The target is a DUF1659 domain-containing protein from Synergistales.

Target sequence: MASYIPVQSRLNIRVQVGTDAEGKPVLANLNIRDIDPAATAEAIASVTQAIGSLLAYPVVDTYKIDTDELDTAA

Starting antibody Fv, numbered sequentially along each chain: VH: QVQLVQSGAEVKKPGASVKVSCKASGYPLTFAYTHWVRQAPGQGLEWMGETLAFLGMETYNEKFKGKATMTRDTSTSTAYMELSSLRSEDTAVYYCTIELLLPNLLLYWGQGTLVTVSS VL: DIVMTQTPLSLSVTPGQPASISCRSSQSLLDSDDYSLLEWYLQKPGQSPKLLIYKAFRRDSGVPDRFSGSGSGTGFTLKISRVEAEDVGVYYCFQDMYLRFTFGGGTKLEIK

Binding was never measured; all structures and outcomes here are computed predictions.

The first step is VH Phe54→Leu. By the model's reckoning, the variant binds about as well as the starting design, which remains the incumbent, or best design so far. Both side chains rest against target Ile51, a helix residue. This CDR-H2 contact seems to be served equally by an aromatic or an aliphatic group.

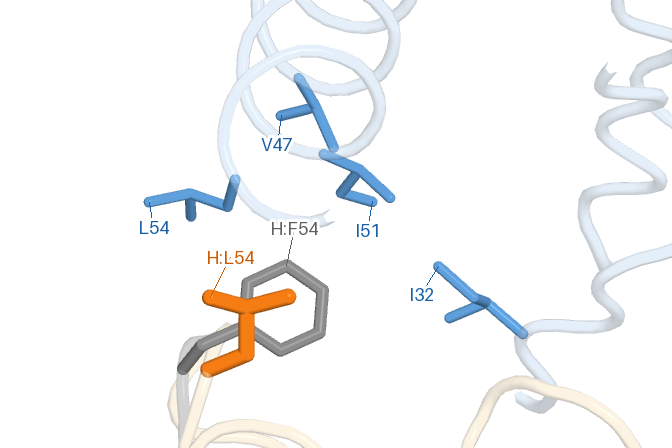
VH Phe54→Leu, with the old side chain in gray, the new one in orange, and target Ile32, Val47, Ile51 and Leu54 in blue. Each close-up shows one of several predicted models, with close polar atoms joined by dashes; a bond that most other predictions lack is treated as absent in the text.

Step 2 introduces VH Glu99→Trp; the binder is now predicted to bind far less readily, and the mutation is dropped. The CDR-H3 glutamate forms a salt bridge with Arg33 on a target strand, whereas the variant cannot be placed with confidence. Losing the charge pair and adding a bulky ring may both contribute.

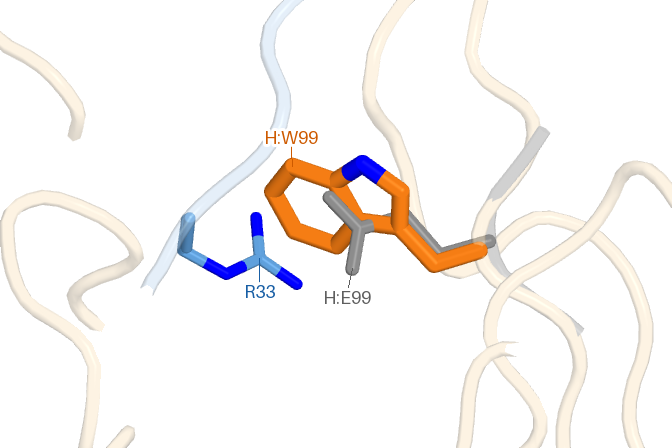
VH Glu99→Trp, laid onto the earlier design's pose, beside target Arg33.

In step 3, the binder with VH Leu55→Lys is expected to bind less avidly than the incumbent and is set aside. The CDR-H2 leucine lies against target Ile32 and Val47, and no reliable pose emerges with lysine. These nonpolar neighbors probably offer little compensation for burying a charge.

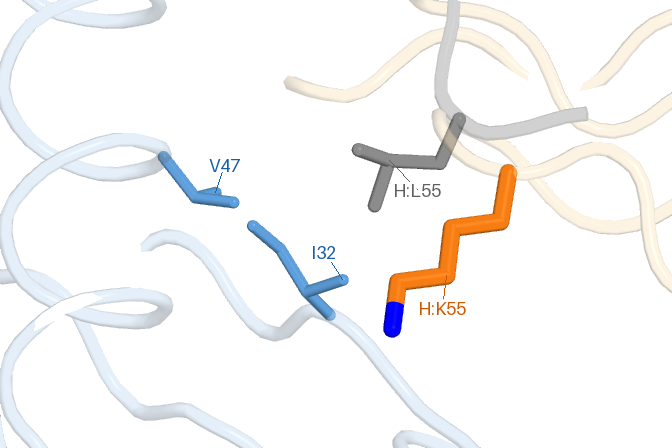
VH Leu55→Lys with target Ile32 and Val47.

Step 4, VH Glu50→Val, gives a weaker binder by the model's reckoning, so the incumbent stands. This CDR-H2 glutamate pairs with target Arg33 but also sits near the like-charged target Asp34. Valine would remove both attraction and repulsion. Its pose is uncertain, but the result suggests that the salt bridge matters more.

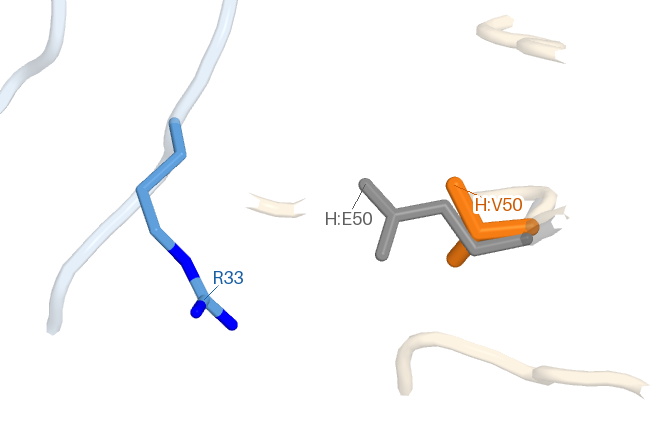
VH Glu50→Val with target Arg33.

Step 5 makes VH Tyr33→Phe; the modelled binder now engages the target less readily, and tyrosine stays. The CDR-H1 tyrosine leans on target Arg33 and hydrogen-bonds to its backbone. Phenylalanine lacks only the hydroxyl, so that bond is the likely loss, although the variant has no dependable pose to confirm it.

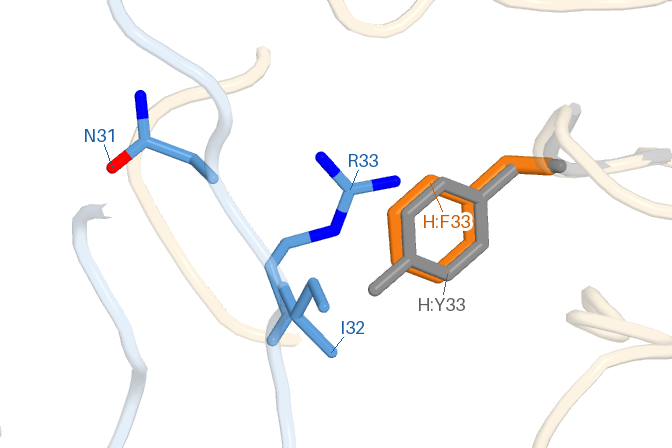
VH Tyr33→Phe, laid onto the earlier design's pose, with target Asn31, Ile32 and Arg33.

In step 6, the binder with VH Tyr33→Phe + VH Pro103→Asp is expected to bind less avidly than the incumbent and is discarded. Besides losing the hydroxyl, it puts a charge where the CDR-H3 proline meets target Ala28. The pose is unresolved, and since the phenylalanine is unfavorable alone, the aspartate's effect is unclear.

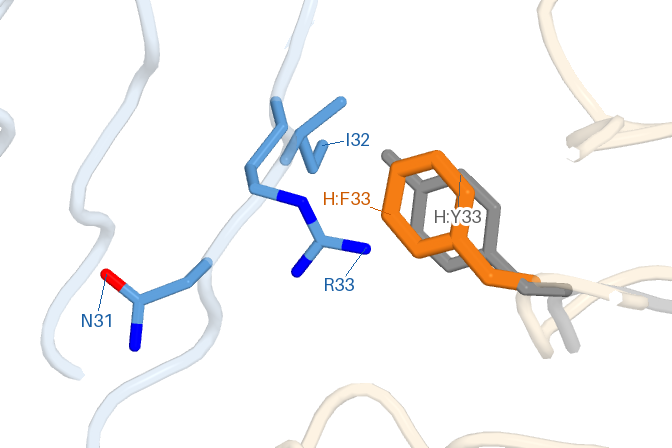
VH Tyr33→Phe in the double mutant, with target Asn31, Ile32 and Arg33.

Step 7 combines VH Phe31→Tyr + VH Tyr33→Phe + VL Asp33→Tyr. The model rates this a far weaker binder, and none of the mutations is kept. In the incumbent, VH Phe31 contacts target Leu54, and VL Asp33 in CDR-L1 only grazes target Asn29. The variant has no trustworthy pose. The drop exceeds that for VH Tyr33→Phe alone, suggesting that one or both new tyrosines add a penalty.

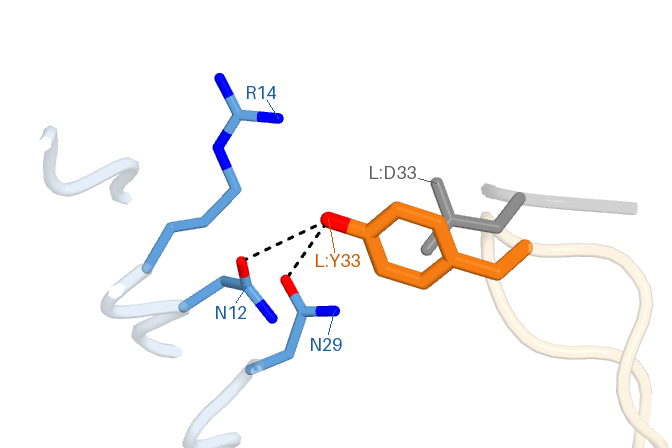
VL Asp33→Tyr with target Asn12, Arg14 and Asn29.

Step 8 introduces VH Tyr33→Thr; the binder is now predicted to bind far less readily, leaving the incumbent in place. No clear pose results. Threonine has a hydroxyl, but is probably too short to reach the backbone of target Arg33, and has no ring to lay against that residue.

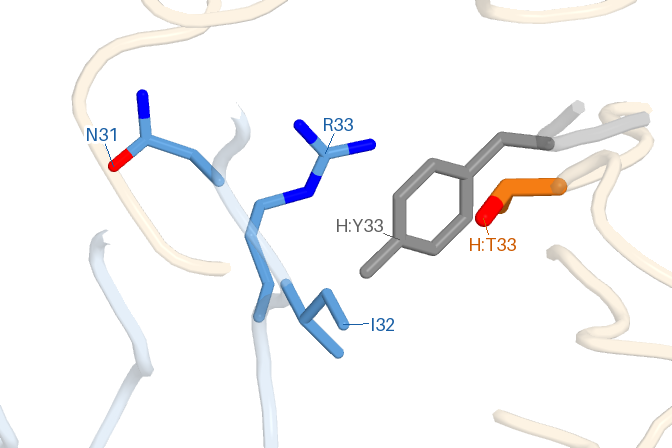
VH Tyr33→Thr, laid onto the earlier design's pose, with target Asn31, Ile32 and Arg33.

In step 9, the binder with VH Tyr33→Leu is expected to bind far less avidly and is not retained. Leucine offers neither ring nor hydroxyl, and its placement is uncertain. Since phenylalanine costs less than leucine or threonine, both parts of the tyrosine appear to help hold target Arg33.

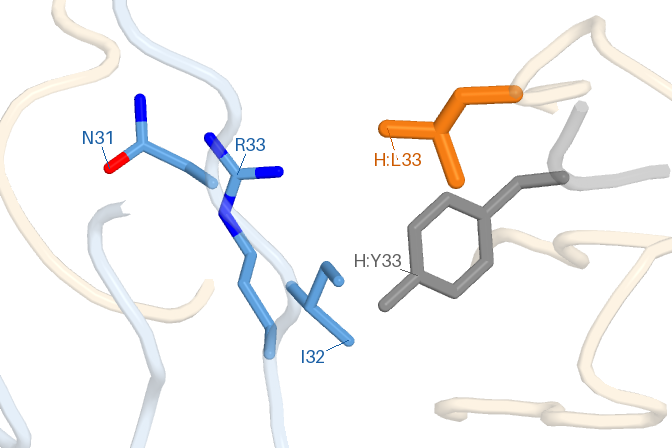
VH Tyr33→Leu with target Asn31, Ile32 and Arg33.

Step 10 is VH Phe31→Leu. By the model's reckoning, this variant is a stronger binder, and it becomes the incumbent. The CDR-H1 residue touches Leu54 of the target helix both before and after. A smaller, branched side chain may fit there more comfortably, but the contacts alone do not explain the gain.

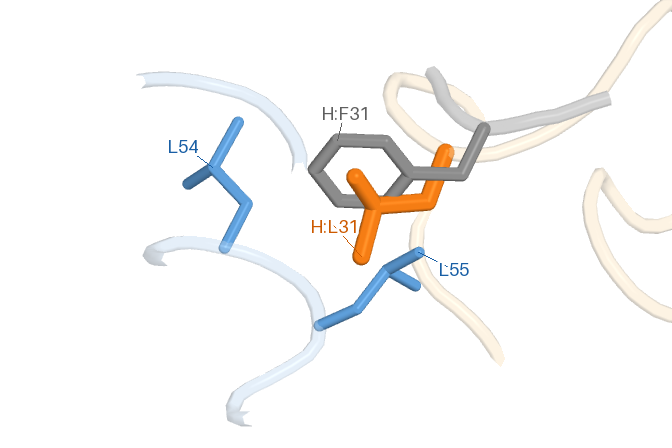
VH Phe31→Leu with target Leu54 and Leu55.

Step 11 makes VL Asp33→Asn; the modelled binder engages the target much as before, and aspartate is retained. Neither residue makes a persistent target contact in this background, which may be why removing the charge matters little.

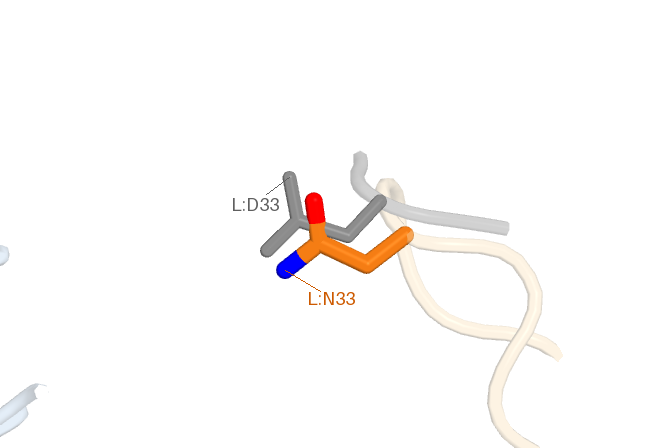
VL Asp33→Asn, with no target residue near enough to be drawn.

In step 12, the binder with VL Asp96→His + VL Phe101→Leu is expected to bind more avidly than the incumbent and replaces it. Both positions lie in CDR-L3. VL Asp96 has no stable target contact, whereas the histidine hydrogen-bonds through its own backbone to target Arg33. VL Leu101 lies against that arginine as the phenylalanine does. The new bond may reflect a better-seated loop, but neither mutation can be credited separately.

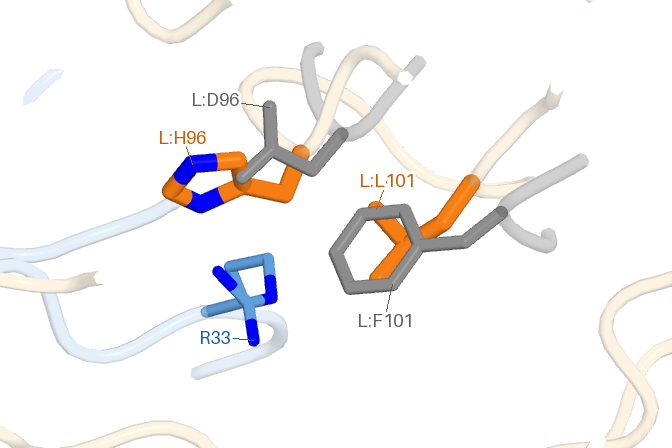
VL Asp96→His + VL Phe101→Leu with target Arg33.

Step 13 combines VH Thr30→Leu + VL Ser32→Ile + VL Met97→Leu. The model rates the variant a stronger binder, and all three mutations are carried forward. In CDR-L1, the serine's hydrogen bond to target Asn12 gives way to isoleucine packing against target Asn12, Tyr63 and Ile65. Nearby, VL Asp31 gains hydrogen bonds to target Asn12 and Asn31, and VL Asp33 settles against target Asn29, while VH Leu102 loses touch with target Val15. VL Leu97 keeps the methionine's contact with target Arg10, and VH position 30 has no lasting contact in either form. Fuller coverage of the target strands by CDR-L1 is a plausible explanation, though no mutation is isolated.

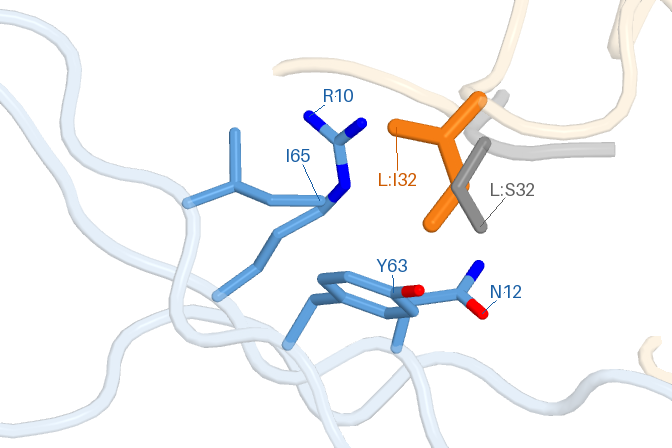
VL Ser32→Ile with target Arg10, Asn12, Tyr63 and Ile65.

Step 14 applies VL Asp33→Asn to this incumbent; the binder is predicted to bind about as before, and the mutation is not adopted. Here the aspartate packs against and hydrogen-bonds to target Asn29, while asparagine merely brushes target Asn12, Arg14 and Asn29. The aspartate's contacts therefore seem to add little net benefit.

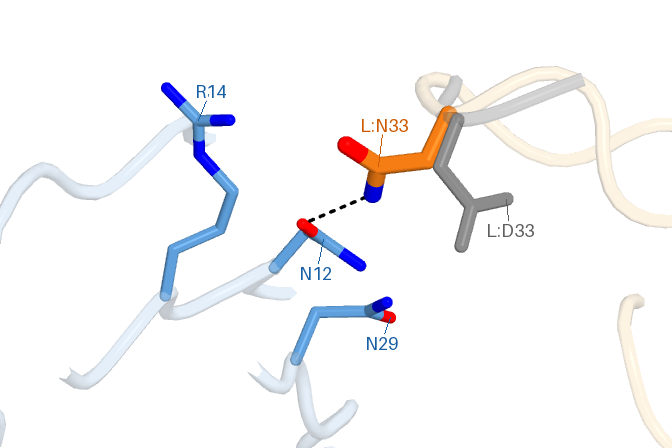
VL Asp33→Asn with target Asn12, Arg14 and Asn29.

In step 15, the binder with VL Tyr35→Asp is expected to bind about as avidly as the incumbent, which stays. Neither residue consistently reaches the target, but their CDR-L1 neighbors change partners. VL Asp33 gains a salt bridge with target Arg14, while VL Asp31 loses its salt bridge with target Arg10 and its hydrogen bonds to target Asn12 and Asn31. These changes may roughly cancel.

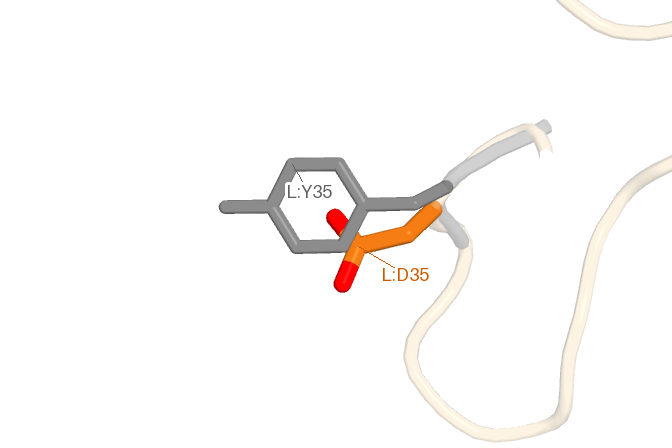
VL Tyr35→Asp, with no target residue near enough to be drawn.

The best design overall is that of step 13, carrying VH Thr30→Leu + VH Phe31→Leu + VL Ser32→Ile + VL Asp96→His + VL Met97→Leu + VL Phe101→Leu. It is predicted to bind far better than the starting design, with moderate confidence in the modelled interface.

Final sequence: VH: QVQLVQSGAEVKKPGASVKVSCKASGYPLLLAYTHWVRQAPGQGLEWMGETLAFLGMETYNEKFKGKATMTRDTSTSTAYMELSSLRSEDTAVYYCTIELLLPNLLLYWGQGTLVTVSS VL: DIVMTQTPLSLSVTPGQPASISCRSSQSLLDIDDYSLLEWYLQKPGQSPKLLIYKAFRRDSGVPDRFSGSGSGTGFTLKISRVEAEDVGVYYCFQHLYLRLTFGGGTKLEIK

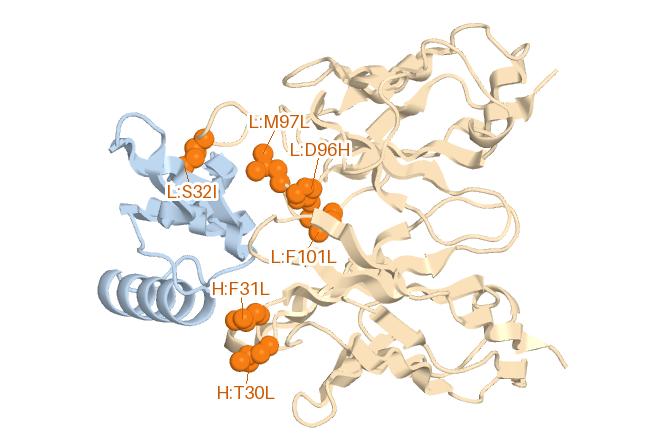
The final complex, with the target in pale blue, the binder in pale orange, and side chains that differ from the start as orange spheres.

The predictions favor a binder built around target Arg33, with VH Glu50 and VH Glu99 supplying negative charge and VH Tyr33 supplying both a ring and a hydroxyl. Beside this polar center, target helix residues Val47, Ile51 and Leu54 suit nonpolar partners: leucine over phenylalanine at VH 31, either at VH 54, and leucine at VH 55. VH Leu101 and VH Leu102 extend that cover to target Leu30, Ile32, Leu55 and Tyr57.

Along the target strands, the favored design places hydrophobic VL Ile32 against target Tyr63 and Ile65, and acidic VL Asp31 by target Arg10. VL Ile32, like the CDR-L3 mutations and VH Leu30, is supported only as part of a group, while VL 33 tolerates asparagine and VL 35 aspartate. The predictions argue against swapping either VH glutamate for a hydrophobic residue, replacing VH Tyr33 even with phenylalanine, or bringing a positive charge into the nonpolar contact at VH 55.